Tuning a nanobody against a putative gammaproteobacterial glycoprotein

The target was a putative glycoprotein or receptor from Gammaproteobacteria, possibly just one domain of it. Its binding site combined a largely hydrophobic helical surface with neighboring strands and a loop.

Target sequence: MNNAAGILQYCAKQKLASVTDAENIKNQVLEKAGLNSEEQKEDTNYLDGIQGLLKTKDGQQLNLDNIGTTPLAEKVKTKACDLVLKQGLNFIS

Starting nanobody (the binder): QVQLQESGGGLVQAGGSLRLSCAASGSSISDDVLGWYRQAPGKQREFVAISHEGETDYAGSVKGRFTISRDNAKNTVYLQMNSLEPEDTAVYYCNVMEGLAAYWGQGTQVTVSA

Structure prediction before any mutation:
Amino acid sequence: MNNAAGILQYCAKQKLASVTDAENIKNQVLEKAGLNSEEQKEDTNYLDGIQGLLKTKDGQQLNLDNIGTTPLAEKVKTKACDLVLKQGLNFIS
Amino acid sequence: QVQLQESGGGLVQAGGSLRLSCAASGSSISDDVLGWYRQAPGKQREFVAISHEGETDYAGSVKGRFTISRDNAKNTVYLQMNSLEPEDTAVYYCNVMEGLAAYWGQGTQVTVSA
């Protein structure tokens, strides 16, 4: 779950998701995990997520920041960010 | 779950061509984001090509020389590599994104000799 929160912060920084929506998911993650915000900021999965590294619960990884800056890559990043916002807590660590 | 198996790598002289294949099993890739990445020794894995919804894009270093394609009937992704250069030497990985699930193959070695 911390990776999903980090990915949404990445998405907000890239203007691919709402800052408000990213904060809402971050708060949900903190509440479920029982972590304060300082513990979350030091979490490796959260920190990797901020840099665009998406980590699935089955152990697969994809660095969103490494799929390029082409128009198609941007569409894919936008779609990934939207999916993380809507469904990511079920699939992203 | 999607399992991916790359093949078609090998040794080729500069200026030559290779076609990489990535056979998918477990589920259809027809609606997925498809990609090729490569990793040279001592370097990070880098983007090569991406395909989604009939559109394709490429890294600048391979544009015009490489072509990503798919055959949905065979559930297979291809990378046609032409005008190969020694700098293309790397392990090539195919990638499939099914929603947020990212699947990777084991890689296939491509070596381009001068």
């Amino acid at each position: 779950m911390n990776n999903a929160a980090g990915i949404l912060q990445y998405c907000a920084k890239q203007k691919l998701a709402s800052v408000t929506d990213a904060e809402n998911i971050k708060n949900q993650v903190l509440e479920k995990a029982g972590l304060n915000s300082e513990e979350q900021k030091e979490d490796t999965n959260y920190l990797d997520g901020i840099q665009g590294l998406l980590k699935t619960k089955d152990g697969q990884q994809l660095n969103l920041d490494n799929i390029g800056t082409t128009p198609l890559a941007e569409k894919v990043k936008t779609k990934a960010c939207d999916l993380v916002l809507k469904q990511g807590l079920n699939f992203i660590s | 779950q999607v399992q991916l198996q790359e093949s078609g790598g090998g040794l080729v002289q500069a200026g030559g061509s290779l076609r990489l294949s990535c056979a998918a099993s477990g589920s259809s890739i027809s609606d997925d984001v498809l990609g090729w990445y490569r990793q040279a020794p001592g370097k990070q894995r880098e983007f090569v090509a991406i395909s989604h919804e009939g559109e394709t894009d490429y890294a600048g270093s391979v544009k015009g020389r490489f072509t990503i394609s798919r055959d949905n009937a065979k559930n297979t992704v291809y990378l046609q590599m032409n005008s190969l250069e020694p700098e293309d030497t790397a392990v090539y990985y195919c990638n499939v994104m099914e929603g947020l699930a990212a699947y990777w193959g084991q890689g296939t070695q491509v070596t381009v000799s001068a």

All structures and outcomes here were computed, so each change in binding is a prediction rather than a measurement. Numbering runs sequentially along each chain and follows no antibody scheme.

In the starting model, the binder's CDR1 and CDR2 lay against the target's helical Leu72, Lys75 and Val76, while CDR3 reached Leu62 on a strand and a patch around Ala80, Leu83 and Val84. Framework residues met the target's loop at Asn66 and Ile67 and its backbone at Gln61. Each variant was built on the best design so far, the current lead, and compared with it. Substitutions always refer to the binder.

The first variant was Leu100Val in CDR3, where leucine had rested on the target's Ala80, Leu83, Val84 and Ile92. Predicted binding was about flat, and the starting design stayed the lead. Valine gave up target Val84 but picked up Leu54 and Phe91, so it probably traded one set of hydrophobic contacts for a comparable one.

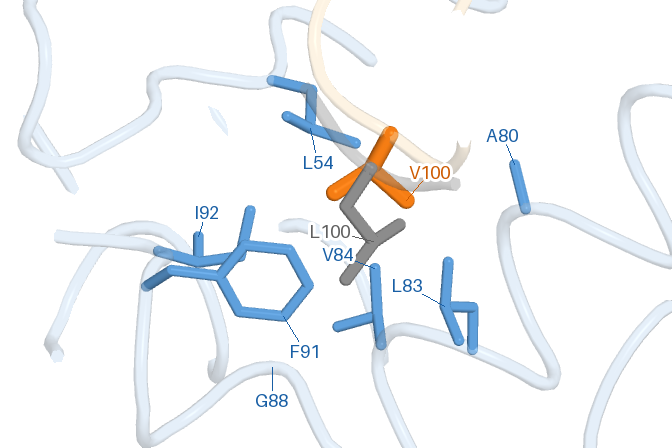
Leu100Val near target Ala80, Leu83, Val84 and Phe91, with the old side chain in gray, the new one in orange and target residues in blue. Each close-up shows one of several predicted models, with close polar atoms joined by dashes; the text goes by what most predictions agree on, which may be fewer bonds.

Ala102Ser changed a CDR3 residue that only grazed the target's Gln60, Gln61 and Leu62. This form was predicted to grip the target about as tightly, and it was not kept. Serine brushed the same residues plus target Thr56, its hydroxyl apparently finding nothing useful to do.

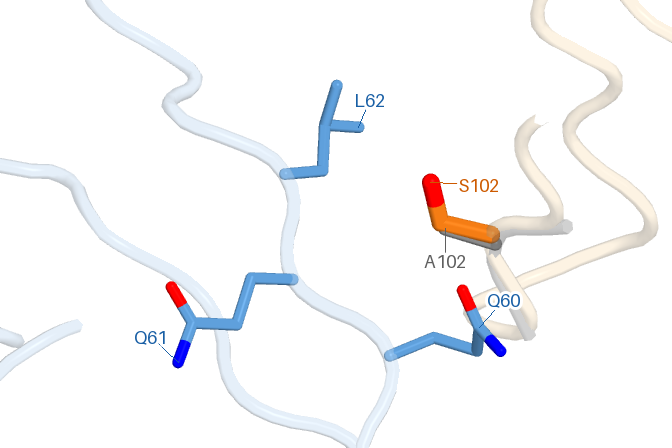
Ala102Ser beside target Gln60, Gln61 and Leu62.

Ala102Ile replaced the same loosely contacting alanine with a larger, branched side chain. The variant was predicted to be a far stronger binder and became the current lead. Isoleucine packed against the target's Leu54, Thr56, Gln60, Gln61 and Leu62, and the binder's Tyr37 also reached Leu62. It likely filled a space along the strands that alanine had left open, burying nonpolar surface.

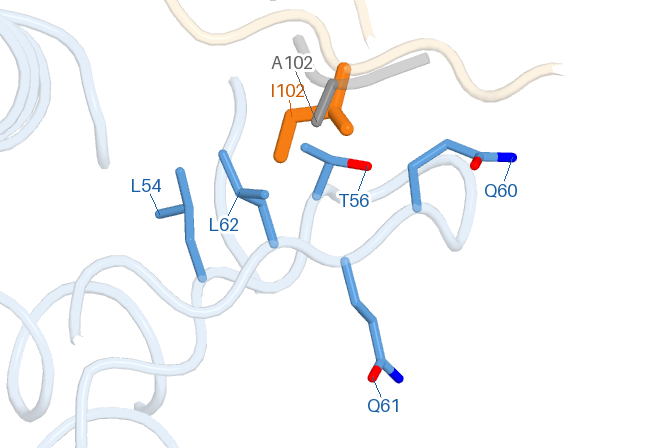
Ala102Ile with target Leu54, Thr56, Gln60, Gln61 and Leu62.

Glu55Pro and Asp57Ser came together in CDR2. Both old residues touched target Leu72, with Glu55 also forming a salt bridge to Lys75 and Asp57 a hydrogen bond to Thr70. Predicted recognition was much poorer, and the pair was dropped. No reliable complex emerged. Losing the salt bridge or stiffening the loop with proline could have been responsible, but the substitutions were not tested separately.

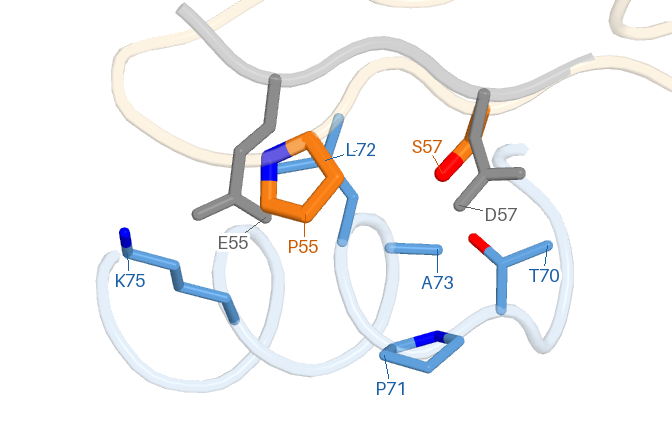
Glu55Pro and Asp57Ser laid onto the earlier design's pose, near target Thr70, Leu72 and Lys75.

His52Ile altered a CDR2 residue that, in the current lead, leaned on target Val76. Predicted binding went down, so histidine stayed. Isoleucine contacted the target's Leu72, Lys75 and Val76, and that broader packing did not explain the loss. A purely nonpolar group may have been a poor neighbor for the nearby lysines.

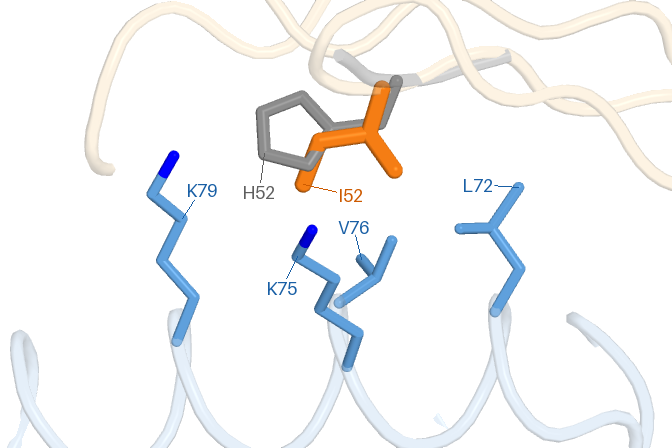
His52Ile with target Leu72, Lys75, Val76 and Lys79.

Next, Asp57Gly in CDR2 was paired with Met97Leu in CDR3. Asp57 had hydrogen-bonded to target Thr70 and packed against it and Leu72, while Met97 sat on Leu62. This form was predicted to hold the target more tightly, and both substitutions entered the lead. Glycine only skimmed Thr70 and Leu72, and leucine kept the Leu62 contact.

The surrounding interface shifted too. The binder's Ile50 and His52 left target Val76 for Ala73 and Leu72 respectively, Phe47 gained Asn66, and Tyr37 lost Ile67. Removing the aspartate may have let CDR2 resettle, or leucine may have fitted better than flexible methionine. Neither could be credited alone, though the Thr70 hydrogen bond was evidently dispensable in this combination.

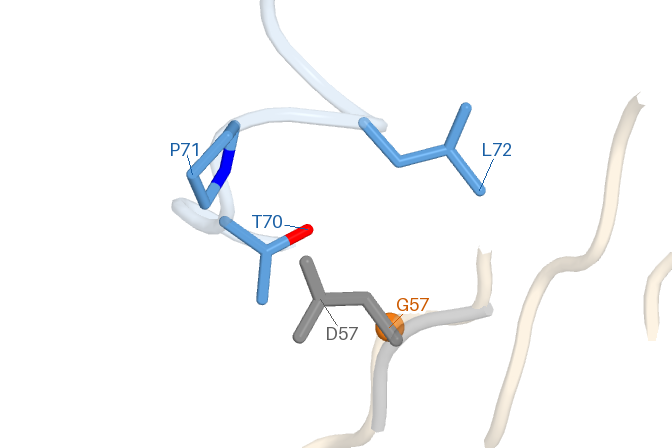
Asp57Gly beside target Thr70, Pro71 and Leu72.

Leu100Phe put an aromatic ring where leucine had touched the target's Ala80, Leu83, Val84 and Ile92. The variant came out as a much weaker predicted binder and was set aside. Phenylalanine kept Leu83 and Val84 but lost Ala80 and Ile92, reaching Gln87 instead. Since valine had been tolerated, the ring was probably too bulky to settle into this patch.

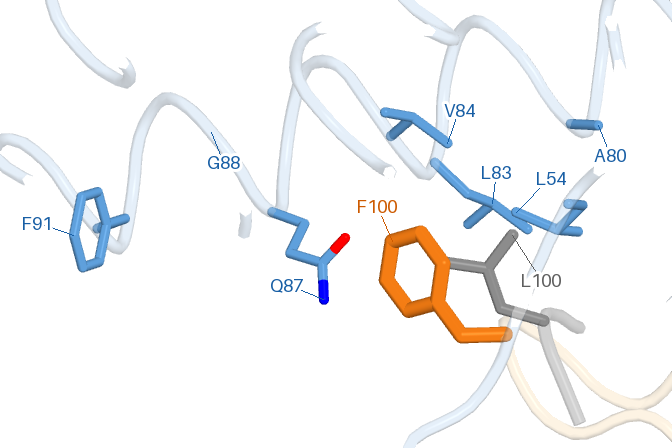
Leu100Phe near target Ala80, Leu83, Val84 and Gln87.

Ile102Leu swapped in an isomer of the residue lying across the target's Leu54, Thr56 and Gln60 through Leu62. Modelled recognition was far poorer, so isoleucine remained. Leucine missed target Leu54, and the binder's Leu97 lost its hold on Leu62. The two isomers have the same size, which suggested that isoleucine's branch close to the backbone mattered for the fit.

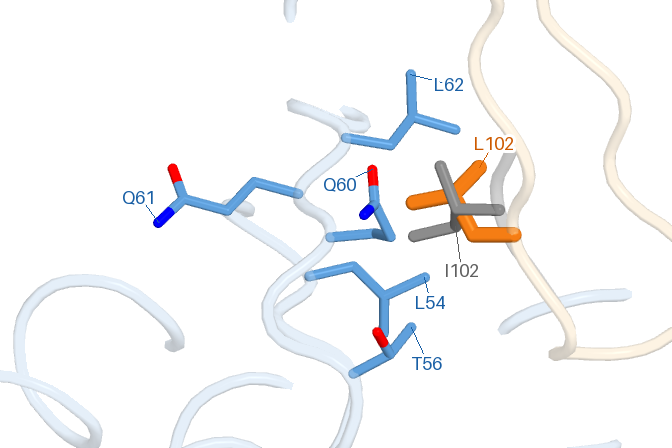
Ile102Leu with target Leu54, Thr56 and Gln60 through Leu62.

Ile102Phe offered those same strand residues an aromatic side chain. Predicted binding fell sharply, and the lead was unchanged. Phenylalanine touched everything isoleucine had, although the binder's Ile50 lost target Ala73. The contacts gave little explanation, but a rigid ring may have been hard to accommodate without nudging the rest of the binder.

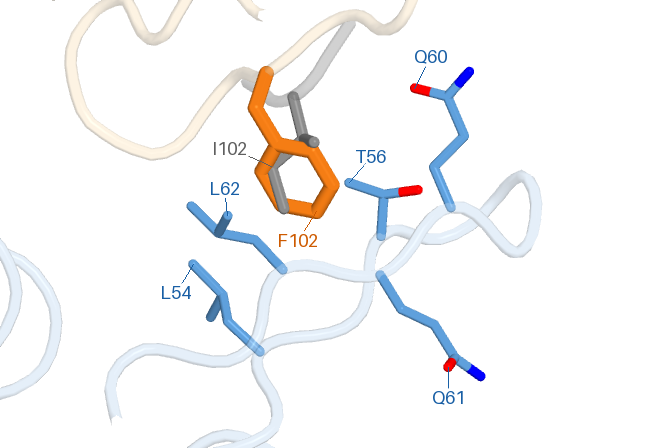
Ile102Phe with target Leu54, Thr56 and Gln60 through Leu62.

Leu97Tyr changed the CDR3 leucine resting on target Leu62. This form was expected to grip far less tightly and was discarded. Its placement was too uncertain to read contacts from. Methionine and leucine had both been accommodated here, so tyrosine's bulk or its hydroxyl was a plausible problem.

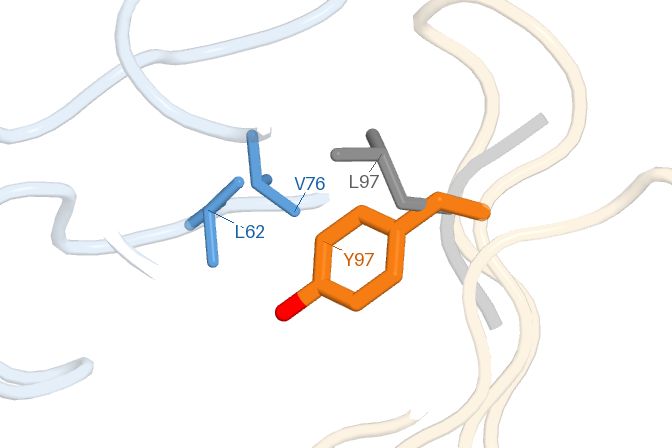
Leu97Tyr near target Leu62 and Val76.

Glu55Leu was then combined with Leu100Phe. The glutamate had packed on target Leu72 and paired with Lys75, while the leucine covered the patch around Leu83. The variant was predicted to be much the weaker binder, gave no dependable pose and was not kept. Leu100Phe had already been costly alone, so this said little about the salt bridge.

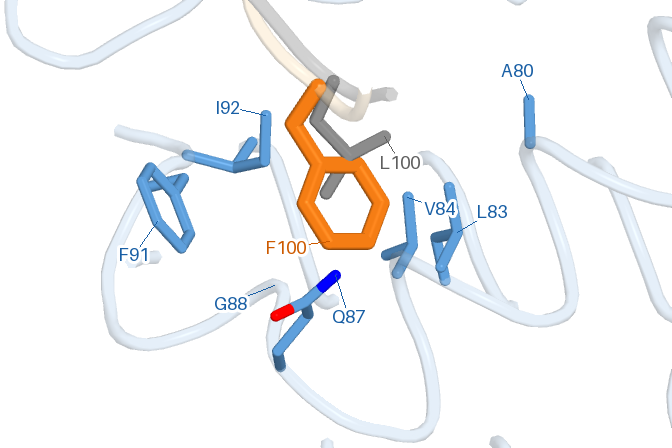
Leu100Phe, in the variant laid onto the earlier design's pose, near target Ala80, Leu83, Val84 and Gln87.

His52Asp and Thr56Val were made together in CDR2, where the binder's His52 packed on target Leu72 and its Thr56 only brushed it. Computed recognition was much worse, and neither was retained. No convincing complex was obtained. An acid might have seemed a good match for the target's Lys75 and Lys79, but placing it beside Leu72 could have been costly, and valine could also have disturbed the loop.

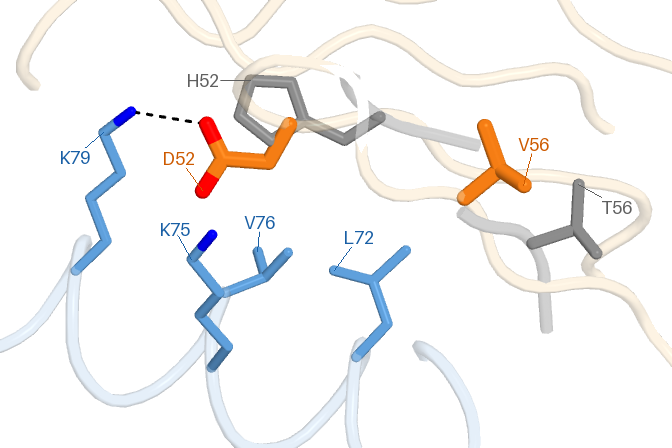
His52Asp and Thr56Val near target Leu72, Lys75, Val76 and Lys79.

Gly99Ala added a methyl group to a CDR3 residue in faint contact with target Leu83. Predicted binding dropped, so glycine stayed. Alanine made the same faint contact, while the binder's Ile50 moved from target Ala73 to Ile67 and Val76. With no clear local cause, one possibility was that the loop needed glycine's backbone freedom to position Leu100.

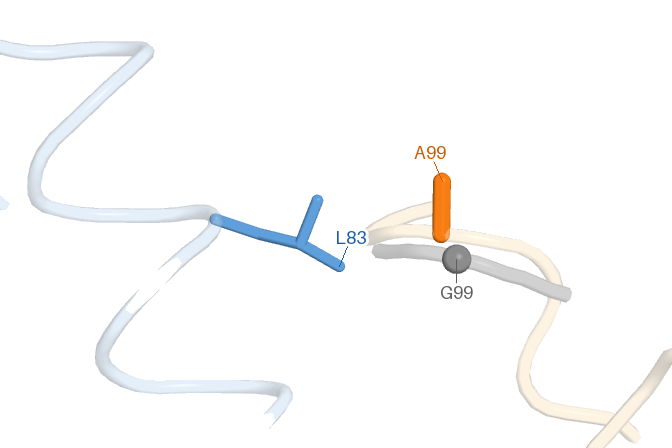
Gly99Ala beside target Leu83.

His52Lys replaced the histidine packed against target Leu72. This form was predicted to grip more tightly and became the current lead. Lysine hardly touched Leu72, while over in CDR3 the binder's Leu100 gained target Leu54. The contacts did not really explain the gain, and neither did charge, given the target's nearby lysines. A flexible polar side chain may have been able to move aside and let the binder seat better, as isoleucine could not.

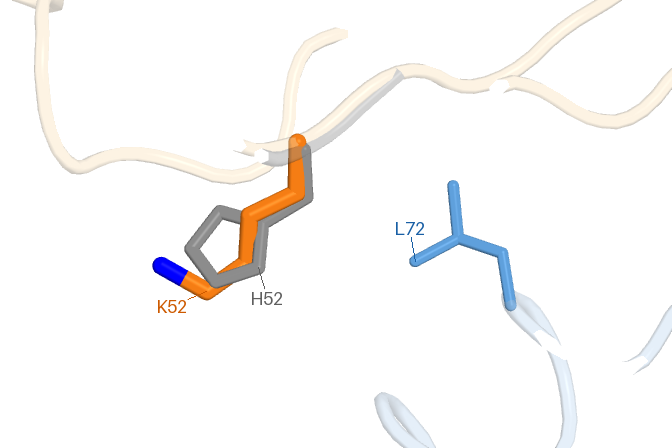
His52Lys beside target Leu72.

Tyr58Pro in CDR2 came with Leu100Val. Tyr58 had lightly touched target Thr70, and Leu100 now lay on Leu54, Ala80, Leu83 and Val84. The variant was a far weaker binder in the prediction, with no trustworthy pose, and was dropped. Proline was the likelier suspect, since it removes a backbone NH and can distort a strand, but valine had been neutral only in an earlier background.

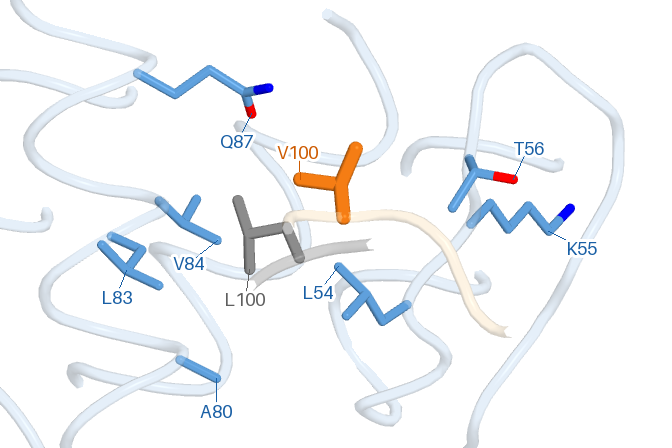
Leu100Val, in the variant laid onto the earlier design's pose, near target Leu54, Ala80, Leu83 and Val84.

Ile102Ser put a small polar residue in place of the isoleucine spanning the target's Leu54, Thr56 and Gln60 through Leu62. Predicted recognition was poorer, and the lead stood. Serine lost Leu54 and only grazed the others, and the binder's Phe47 lost target Asn66. This probably reopened the space isoleucine had filled.

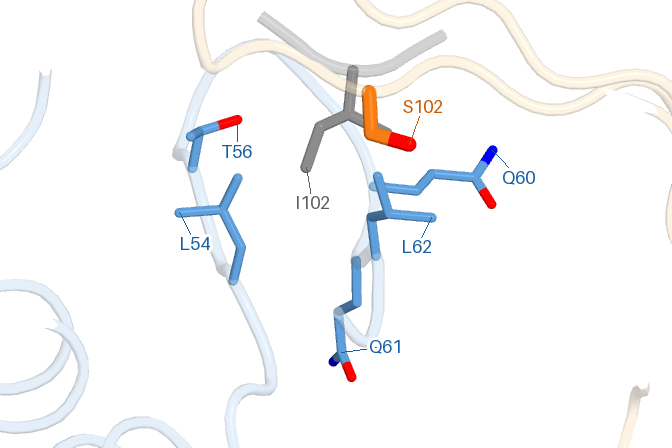
Ile102Ser with target Leu54, Thr56 and Gln60 through Leu62.

Ile102Gly removed that strand-facing side chain altogether. Predicted binding was far lower, so isoleucine was again retained. Glycine made only glancing contact with target Thr56 and Gln60, and the binder's Tyr37 came off Leu62. Lost packing and a floppier backbone likely both contributed.

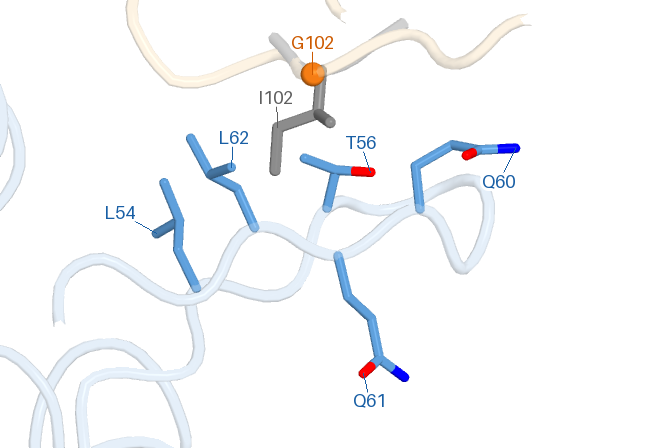
Ile102Gly with target Leu54, Thr56 and Gln60 through Leu62.

Asn95Tyr and Leu97Arg changed two CDR3 residues facing target Leu62, which Asn95 skimmed and Leu97 packed against. This form was expected to hold the target much less tightly and was not adopted. It could not be placed with confidence. Burying arginine's charge against a leucine would be unfavorable, though crowding by tyrosine could also have been to blame.

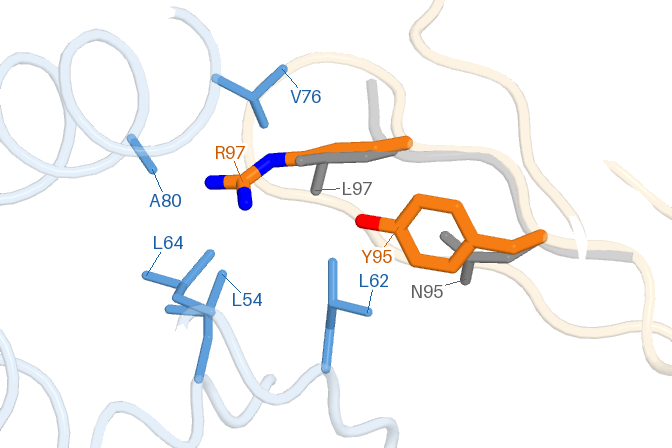
Asn95Tyr and Leu97Arg laid onto the earlier design's pose, near target Leu54, Leu62, Leu64 and Val76.

Glu55Trp was paired with Leu100Met. Glu55 had lain against target Leu72 and formed its salt bridge with Lys75, while Leu100 covered Leu54, Ala80, Leu83 and Val84. The variant was predicted to be a much weaker binder and left the lead in place. No reliable pose was found. Exchanging the charge pair for a bulky ring was a plausible cause, but methionine's share was unknown.

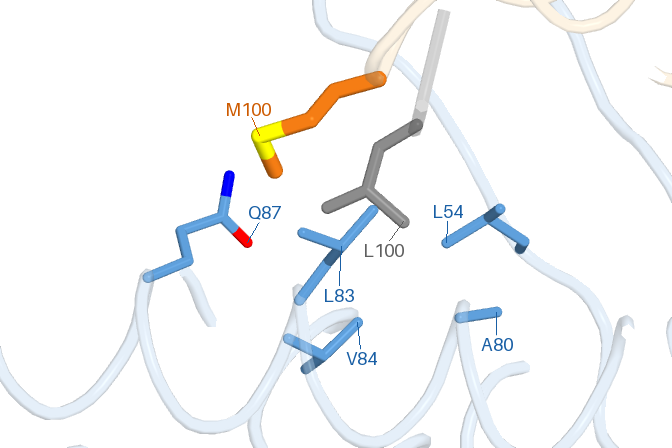
Leu100Met, in the variant laid onto the earlier design's pose, near target Leu54, Ala80, Leu83 and Val84.

The best design overall carried His52Lys, Asp57Gly, Met97Leu and Ala102Ile. It was predicted to bind far better than the starting nanobody, with a confidently modelled interface.

Final sequence: QVQLQESGGGLVQAGGSLRLSCAASGSSISDDVLGWYRQAPGKQREFVAISKEGETGYAGSVKGRFTISRDNAKNTVYLQMNSLEPEDTAVYYCNVLEGLAIYWGQGTQVTVSA

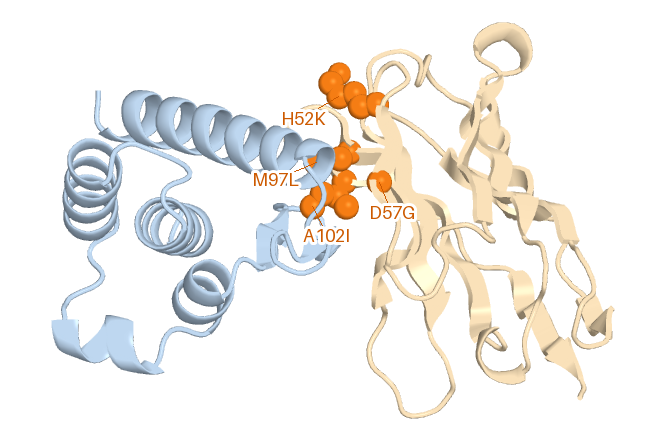
The whole final complex, with the target in pale blue, the binder in pale orange and side chains that differ from the start as orange spheres.

For this target, the predictions favored well-fitted aliphatic side chains in CDR3. The clearest preference was isoleucine at binder position 102, against the strands carrying the target's Leu54 and Leu62. Smaller residues did less well, and so did leucine and phenylalanine. Leucine suited position 97 over target Leu62 and position 100 on the Ala80, Leu83 and Val84 patch, where valine was also tolerated early on. Glycine was preferred to alanine at 99.

In CDR2, the predictions favored lysine at 52 over histidine or isoleucine, and glycine at 57 as tested together with Leu97. Glu55 looked worth keeping opposite target Lys75, although every variant that removed it also carried another substitution. The rest of the modelled interface was never varied: the binder's Val33 and Ile50 on the helical surface, Arg45 and Phe47 on the loop, and Tyr37 and Trp104 at target Leu62, with Trp104 also hydrogen-bonding to the Gln61 backbone.

The main things to avoid, by these predictions, were aromatic rings at 97, 100 and 102 and, less certainly, proline in CDR2 or a charge facing target Leu62. Hydrophobicity alone was not enough, and the shape of the side chain appeared to matter as much as its chemistry.